# Substitutions in an antibody Fv directed at a PqqD family chaperone

The target, a PqqD family peptide modification chaperone from Alphaproteobacteria, presents a largely helical site where nonpolar side chains lie among acids, arginines and glutamines. A binder must cover the nonpolar patches while replacing the hydrogen bonds that their polar neighbors make with water. All structures and outcomes here come from computation, not from experiment.

Target sequence: MTEFFSFVSKAEKIRCRPEEAGNHLLYNPRTDLLHIVDLRGKQIFDLCDGRAIDDVVREGCALFEGTASTVAAQQVLDFLCALKRRDLVVMR

Starting Fv: VH: QVQLQESGPGLVKPSQTLSLTCTVSGYSSSGVIDWNWIRQHPGKGLEWIGYIDFDGNTYYNPSLKSRVTISRDTSKNQFSLKLSSVTAADTAVYYCARQYYRYYYWGQGTLVTVSS VL: DVVMTQSPLSLPVTLGQPASISCRSSQSLIDYFGINSLEWFQQRPGQSPRLLIYGASDRISGVPDRFSGSGSGTDFTLKISRVEAEDVGVYYCYQRLNSPFTFGQGTKLEIK

Predicted starting complex, target first:
């Protein structure tokens, strides 16, 4: 995925609302779908400000204290890909 | 394209240290990359040895932990495996592999025989 | 350590017939975000391993669609809908969720 894209940003007009236990709802008006993310998912989404995907992955790894770096990185990158499939972020 | 090549002695005597180097060439991203060593005994399955990550942290299979050291020299685009106190049980084809998420680049493998 | 158990270990198959390989893990392979951290590798005779399936069910680009992966948690299956001569080799499941990372024993697929 990242070898074909370099940067990631939030998609336009995504709405965010906090929920219980640090969860957040992300609403995509283009698909008319709601997506729930936990606090770490919200923190990763917030890193998607046009910066390099590798920087999002590195910073996202810090959210997984005690987890091997390769495991944390794989999880962050998979989550970014899931956000892209849901049109919640764009990659260029 | 990224290419990996293992190099080192093909024959090592028991109780000595097996030492291999993986040389990386071609285009390589600067992301979260794990530099793996994996081995395969003749006619047997694959065994993960360990890796060194992008921050230089090392992770080793406990079955080998006291005998294995993985290191890298970023100035030479190389990473290395040392396995001390070898026995015939360490005879295997040794692979190096660069892993970025699900993207794997494997070396061709090098047979190391431990024999007196 | 996560133990990965494959069945069968030897799989003779008639050309054009389906093949199915089971992999069971001693622990769930579902990661923090709900994604299965289970990979399938193929190793053709004399070659380095190559990744076929990641995330339990997603094919790597260029892998024929006759290969499919399924399962979740602890039980996973690799299927080949119609075996071809080029499919001969050893197939490994592999987990990278918990260090030490571990392979299954391998399943040798051969044409009978």
């Amino acid at each position: 995925m990242t070898e074909f894209f370099s940067f990631v940003s939030k998609a336009e007009k995504i709405r965010c609302r906090p929920e219980e236990a640090g969860n957040h709802l992300l609403y995509n008006p283009r698909t008319d779908l709601l997506h729930i993310v936990d606090l770490r998912g919200k923190q990763i989404f917030d890193l998607c400000d046009g910066r390099a995907i590798d920087d999002v992955v590195r910073e996202g790894c810090a959210l997984f204290e005690g987890t091997a770096s390769t495991v944390a990185a794989q999880q962050v990158l998979d989550f970014l890909c899931a956000l892209k499939r849901r049109d919640l972020v764009v990659m260029r | 394209q990224v290419q990996l090549q293992e190099s080192g002695p093909g024959l090592v005597k028991p109780s000595q240290t097996l030492s291999l180097t993986c040389t990386v060439s071609g285009y390589s991203s600067s992301g979260v990359i794990d530099w793996n060593w994996i081995r395969q005994h003749p006619g047997k399955g694959l065994e993960w040895i360990g890796y060194i990550d992008f921050d230089g942290n090392t992770y080793y299979n406990p079955s080998l932990k006291s005998r294995v050291t993985i290191s890298r020299d970023t100035s030479k685009n190389q990473f290395s495996l040392k396995l001390s106190s070898v026995t015939a049980a360490d005879t295997a084809v040794y692979y190096c592999a660069r892993q970025y998420y699900r993207y794997y680049y494997w070396g061709q493998g090098t047979l190391v025989t431990v024999s007196s | 350590d996560v133990v990965m158990t494959q069945s069968p270990l030897s799989l003779p198959v008639t050309l054009g017939q389906p093949a199915s390989i089971s992999c069971r893990s001693s622990q769930s392979l579902i990661d923090y975000f709900g994604i299965n951290s289970l990979e399938w590798f193929q190793q053709r005779p004399g070659q380095s391993p190559r990744l076929l399936i990641y995330g339990a069910s997603d094919r790597i680009s260029g892998v024929p669609d006759r290969f499919s992966g399924s399962g979740s948690g602890t039980d996973f299956t690799l299927k080949i809908s119609r075996v071809e001569a080029e499919d001969v080799g050893v197939y490994y499941c592999y987990q990278r969720l918990n260090s030490p990372f571990t392979f299954g024993q391998g399943t040798k697929l051969e044409i009978k």

Numbering is sequential along each chain. Binder residues carry the prefix VH or VL, and unprefixed residues belong to the target. Each design is built on and compared with the reference, the best design up to that point.

## Design 1: VH G31S + VH Y101W

VH G31 in CDR-H1 grazes D54 and R58, while VH Y101 in CDR-H3 lies against L77 and hydrogen-bonds to D78. The computed verdict is strongly beneficial, and this design becomes the reference.

The serine bonds to D54 and R58 through backbone and side chain. The larger indole keeps the tyrosine's contacts and adds T2, Q74 and C81, and VH D55 gains a salt bridge to R58. Both substitutions plausibly contribute.

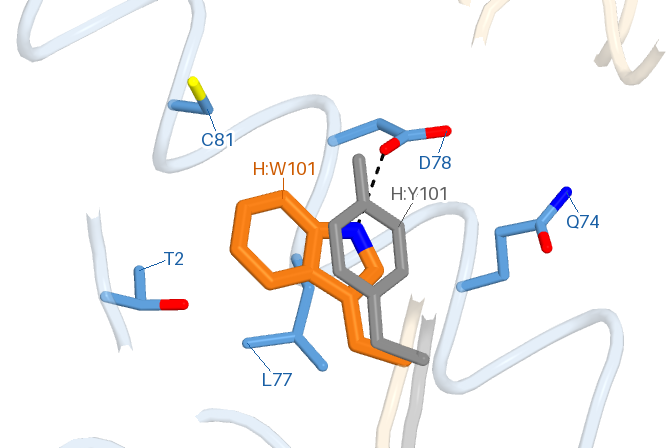
VH Y101W beside target T2, Q74, L77, D78 and C81, with the old side chain gray, the new one orange and target residues blue. In every panel, a dashed line is a polar contact in that particular model; the text goes by what most predictions agree on, which may be fewer bonds.

## Design 2: VL Y32F + VL D58Y

VL Y32 in CDR-L1 hydrogen-bonds to D38 and rests against R40 and F64, whereas VL D58 in CDR-L2 has no consistent partner. The pair appears to impair predicted binding severely.

The new tyrosine reaches R85, but the phenylalanine has no hydroxyl for D38, and VH Y51 loses bonds to S69 and T70. These polar losses may outweigh the gain.

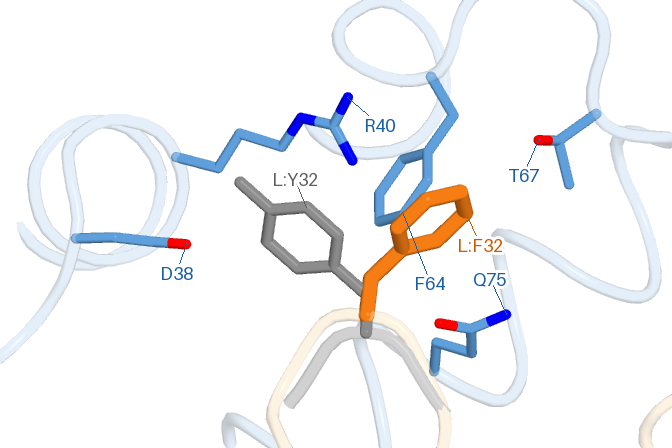
VL Y32F with target D38, R40, F64 and Q75.

## Design 3: VH F54V + VH D55Q

Both CDR-H2 residues engage R58, VH F54 by packing and VH D55 by a salt bridge. The variant is predicted to be a far poorer binder.

Neither replacement holds a contact, and VH S31 loses bonds to D54 and R58. Removing ring and charge together probably releases the arginine.

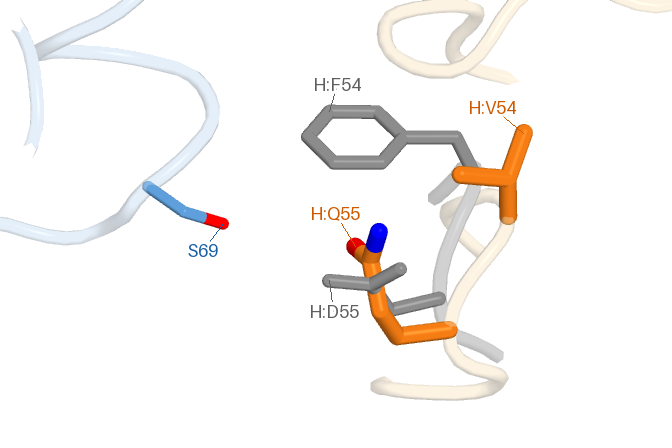
VH F54V + VH D55Q near target S69, with the old binder superposed on the new pose.

## Design 4: VH D34T + VH Y103N

VH D34 hydrogen-bonds to T70, and VH Y103 touches E3 and bonds to the M1 backbone. Set against the reference, the variant is a weaker binder in the model.

The threonine only leans on T70, and the shorter asparagine bonds to E3 instead of M1. CDR-H2 contacts with S69 and R58 also lapse, so the cost is hard to assign.

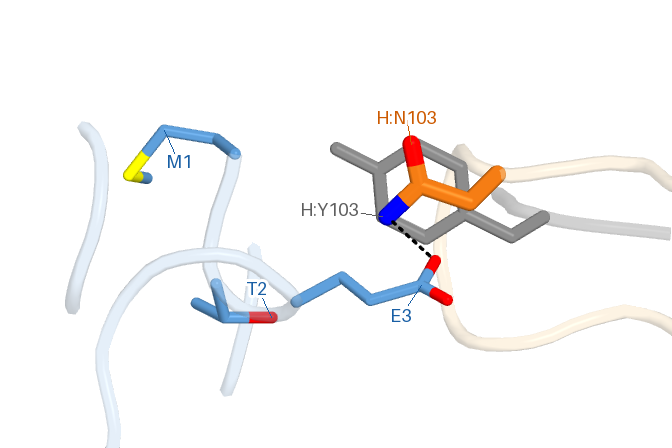
VH Y103N with target M1, T2 and E3.

## Design 5: VH Y100W + VH W101L

VH Y100 touches L77, and VH W101 spans T2, Q74, L77, D78 and C81. Predicted affinity declines sharply.

The complex cannot be modelled with confidence, so the new contacts are unknown. Leucine lacks the indole's breadth and hydrogen-bond donor, but the bulkier neighbor could also be responsible.

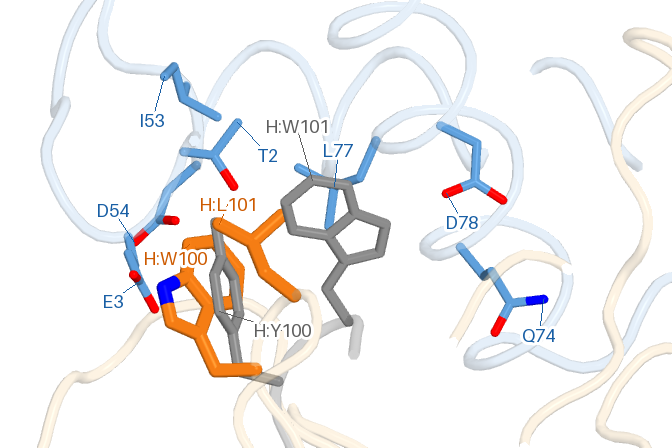
VH Y100W + VH W101L placed on the reference pose near target D54, Q74, L77 and D78.

## Design 6: VH W101Y + VL Y32F

VH W101 hydrogen-bonds to D78, and VL Y32 to D38. The computed verdict on replacing both is strongly detrimental.

The new rings still find surfaces, the tyrosine at L77, D78 and C81 and the phenylalanine around R40 and F64. Both bonds to the aspartates disappear, however, suggesting that packing alone does not suffice.

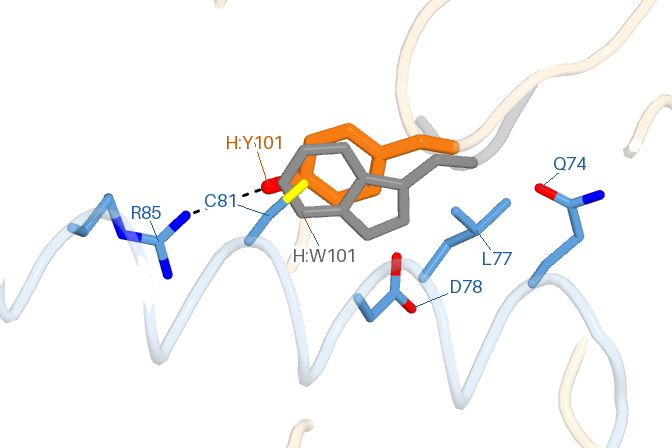
VH W101Y with target Q74, L77, D78 and C81, the old binder overlaid on the new pose.

## Design 7: VH Y103N + VL Y32F

The original tyrosines bond to the M1 backbone and to D38, respectively. Replacing them appears to weaken modelled binding greatly.

The asparagine bonds to E3, and the phenylalanine keeps its packing but not the D38 bond. The drop exceeds that of design 4, which shares VH Y103N, hinting that the VL Y32 hydroxyl matters.

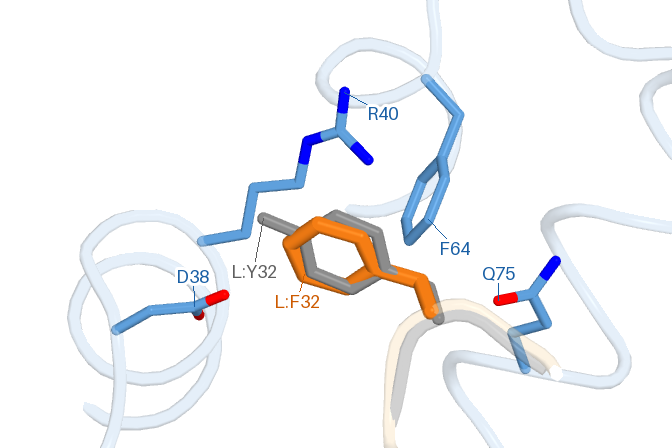
VL Y32F among target D38, R40, F64 and Q75.

## Design 8: VH D53Y + VL Y32T

VH D53 hydrogen-bonds to S69, while VL Y32 contacts D38, R40, F64 and Q75. The prediction is a much poorer binder than the reference.

The pose shifts, with the new tyrosine against T70 and A73. The threonine bonds to Q75 but misses D38, so a hydroxyl on a short side chain seems an inadequate substitute.

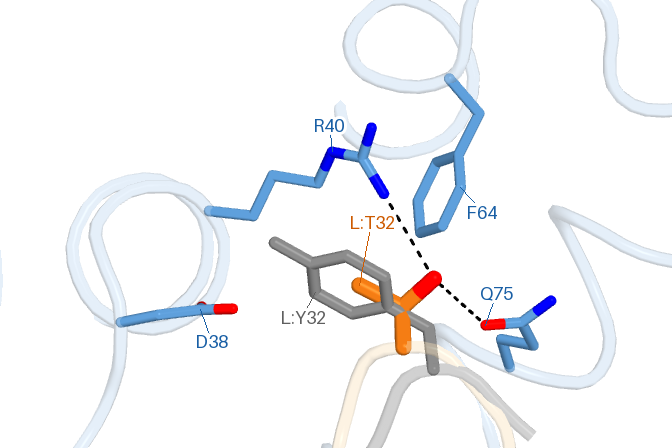
VL Y32T with target D38, R40, F64 and Q75.

## Design 9: VH D53L + VH F54Y

VH D53 bonds to the loop residue S69, and VH F54 lies against R58. Compared with the reference, the variant is computed to bind far more weakly.

The leucine meets T70, the tyrosine finds no lasting partner, and the pose moves again. As in design 8, trading the small, polar VH D53 for bulk may unseat CDR-H2.

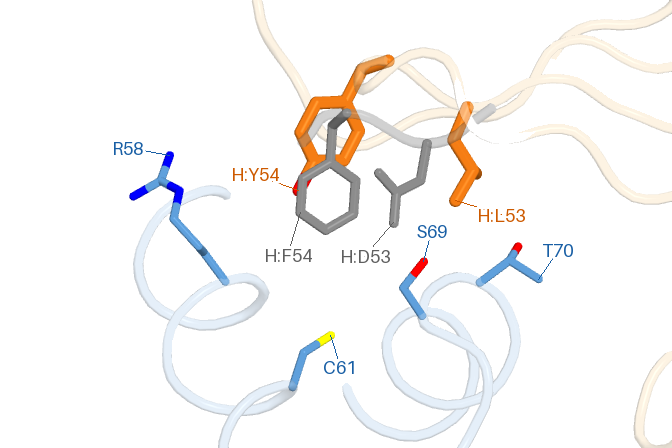
VH D53L + VH F54Y near target R58, S69 and T70.

## Design 10: VL I35Y + VL L97Y

VL I35 rests against D78, and VL L97 in CDR-L3 brushes V71. Expected affinity falls steeply.

The tyrosines make much the same contacts as their predecessors, so the contacts do not explain the loss.

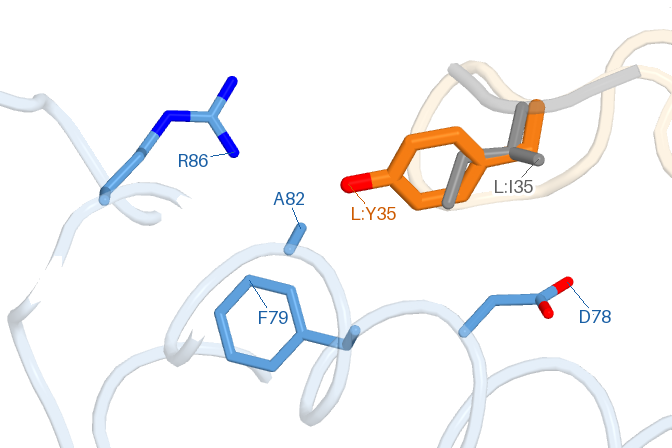
VL I35Y with target D78, F79, A82 and R86.

## Design 11: VH D34V + VL R96S

VH D34 hydrogen-bonds to T70, and VL R96 to both T70 and Q74. The modelled effect is beneficial, and this design becomes the reference.

The valine sits against T70, whose hydrogen bonding passes to VH Y51, and the serine bonds to Q74 through backbone and side chain. VH R102 now touches Q74 and forms a salt bridge with D78. Removing the long VL arginine may make room for it, although neither substitution is tested alone.

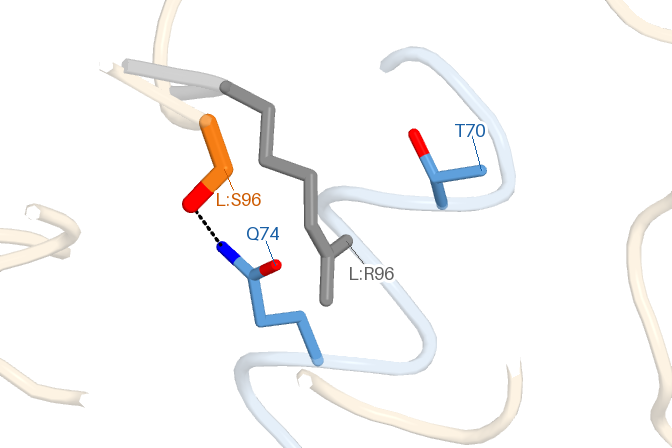
VL R96S with target T70 and Q74.

## Design 12: VH Y59K + VH R102S

VH Y59 covers A68 and S69, and VH R102 lies along Q74 and pairs with D78. The substitutions appear to impair predicted binding heavily.

The lysine has no regular partner, and the serine bonds to Q74 but cannot replace the salt bridge. Lost charge pairing and lost ring packing are both plausible causes.

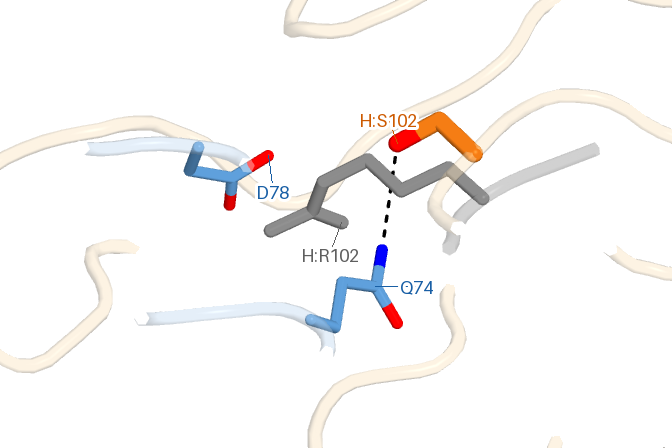
VH R102S with target Q74 and D78.

## Design 13: VH F54L + VL D58P

VH F54 contacts R58, and VL D58 now forms a salt bridge with R85. The model makes this variant a far poorer binder.

Both contacts vanish, and VH S31 and VH V32 loosen on the helix bearing R58. Leucine probably cannot mimic the flat ring, and proline offers R85 no charge.

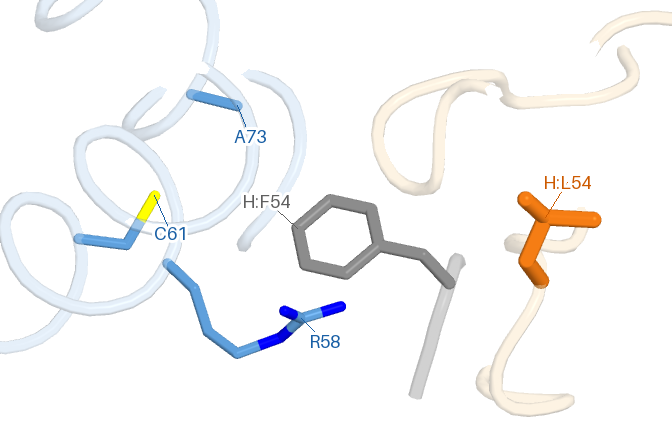
VH F54L near target R58, C61 and A73.

## Design 14: VL D31G + VL S99A

VL D31 touches Q75 and sits close to the like-charged D78, while VL S99 makes no consistent contact. Set against the reference, the variant is a stronger predicted binder and takes its place.

The glycine only skims Q75, the alanine stays unengaged, and VH Y51 loses several hydrogen bonds. Relief of repulsion with D78 is the likeliest explanation, though the alanine's share is unknown.

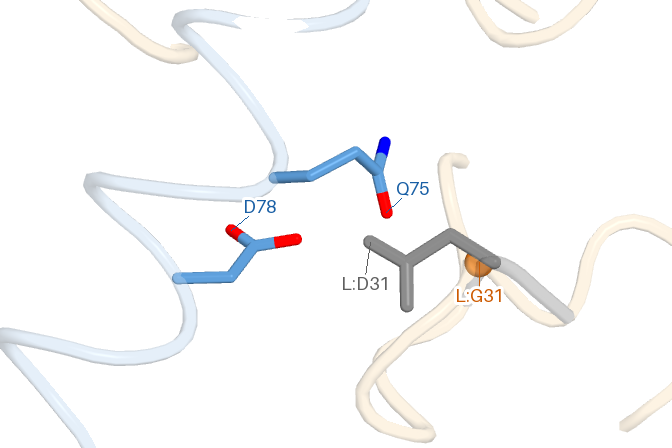
VL D31G with target Q75 and D78.

## Design 15: VH F54T + VH R102K

In this reference VH F54 lies against S69 and A73, and VH R102 still pairs with D78. Computed affinity drops markedly.

The threonine loses contact, the lysine hardly reaches Q74 or D78, and the salt bridge from VH D55 to R58 breaks. Positive charge alone may not replace arginine's broad guanidinium group.

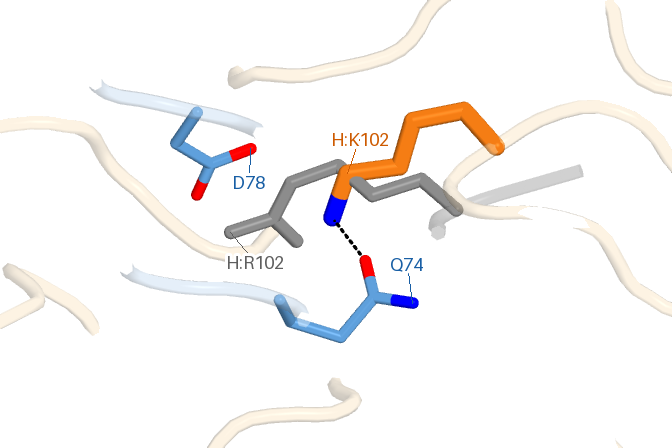
VH R102K with target Q74 and D78.

## Design 16: VH W101Y + VH R102Q

Both CDR-H3 residues engage Q74 and D78, and VH W101 also covers M1, L77 and C81. The predicted verdict is strongly detrimental.

The tyrosine relocates toward D54, V57 and A73, VH S31 loses bonds to D54 and R58, and the neutral glutamine keeps only Q74. Leaving D78 without either partner probably contributes.

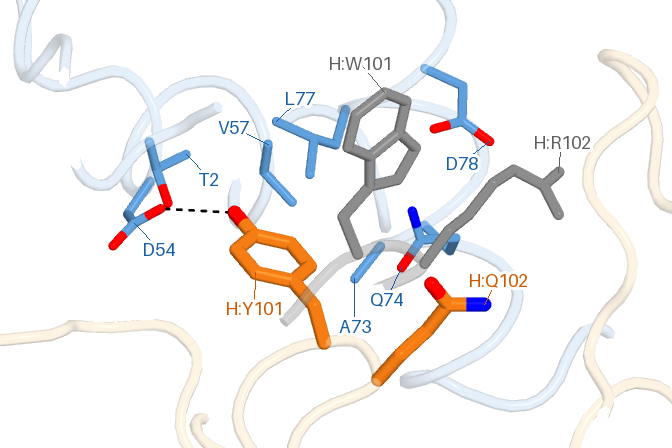
VH W101Y + VH R102Q among target D54, V57, A73, Q74, L77 and D78.

## Design 17: VH Y103R + VL S96K

VH Y103 touches M1 and bonds to its backbone, and VL S96 bonds to Q74. The pair appears to reduce modelled binding greatly.

The arginine only grazes E3 and F4, and the lysine makes little contact with Q74. These long cations seem to give up defined hydrogen bonds without gaining salt bridges.

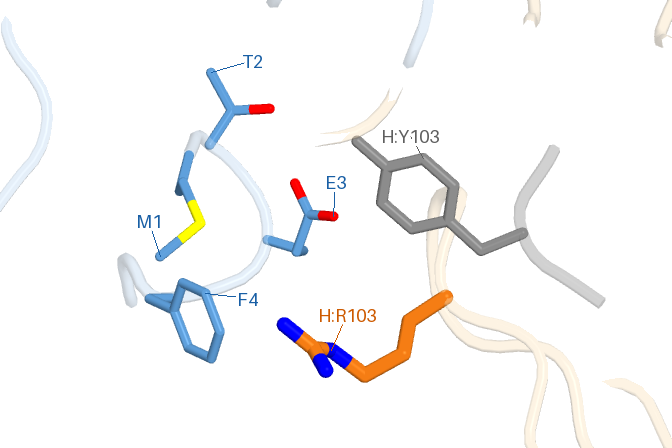
VH Y103R with target M1, T2, E3 and F4.

## Design 18: VH Y51V + VL S96D

VH Y51 lies against T70 and hydrogen-bonds to it, while VL S96 bonds to Q74. The variant is predicted to be on par with the reference, which is retained.

The valine scarcely meets T70, but the aspartate keeps a bond to Q74 and VH F54 regains R58. The VH Y51 ring may be dispensable, unless opposing effects cancel.

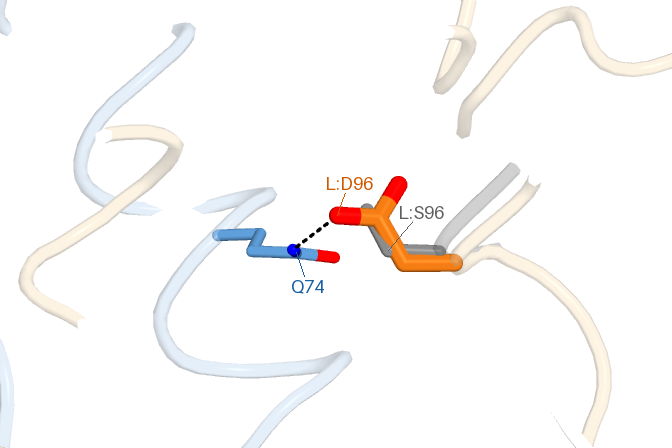
VL S96D with target Q74.

## What the predictions favor at this site

Design 14 is the best overall, with a confidently modelled interface and far stronger predicted binding than the starting Fv. It carries VH G31S + VH D34V + VH Y101W and VL D31G + VL R96S + VL S99A.

Final Fv: VH: QVQLQESGPGLVKPSQTLSLTCTVSGYSSSSVIVWNWIRQHPGKGLEWIGYIDFDGNTYYNPSLKSRVTISRDTSKNQFSLKLSSVTAADTAVYYCARQYWRYYYWGQGTLVTVSS VL: DVVMTQSPLSLPVTLGQPASISCRSSQSLIGYFGINSLEWFQQRPGQSPRLLIYGASDRISGVPDRFSGSGSGTDFTLKISRVEAEDVGVYYCYQSLNAPFTFGQGTKLEIK

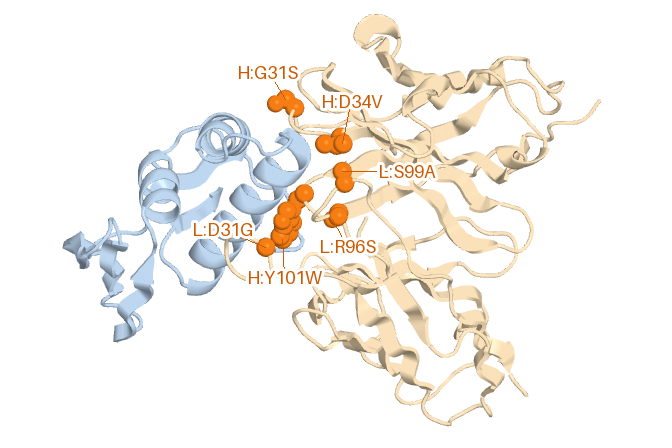
The final complex, with the target pale blue, the binder pale orange and side chains that differ from the start as orange spheres.

Because the substitutions come in pairs, preferences at single positions remain inferences. The predictions center on the helix running from Q74 to C81. They favor tryptophan at VH 101 to cover it, arginine at VH 102 to pair with D78, and a short hydrogen-bonding residue at VL 96 for Q74.

On one flank, D54 and R58 suit a small hydroxyl at VH 31, supported by phenylalanine at VH 54 and an acid at VH 55. On the other, the models favor tyrosine at VL 32 to reach D38, beside the untested VL F33, which covers I44, F64 and F79. Tyrosine at VH 103 holds the N-terminus, an acid at VL 58 meets R85, and valine at VH 34 suffices against T70.

The predictions argue against an acid at VL 31 near D78, bulk at VH 53, long cations at VL 96, and extra rings at VL 35 and VL 97 together. They also disfavor swaps that look conservative but remove a tyrosine hydroxyl, an indole or a guanidinium group from its acidic partner.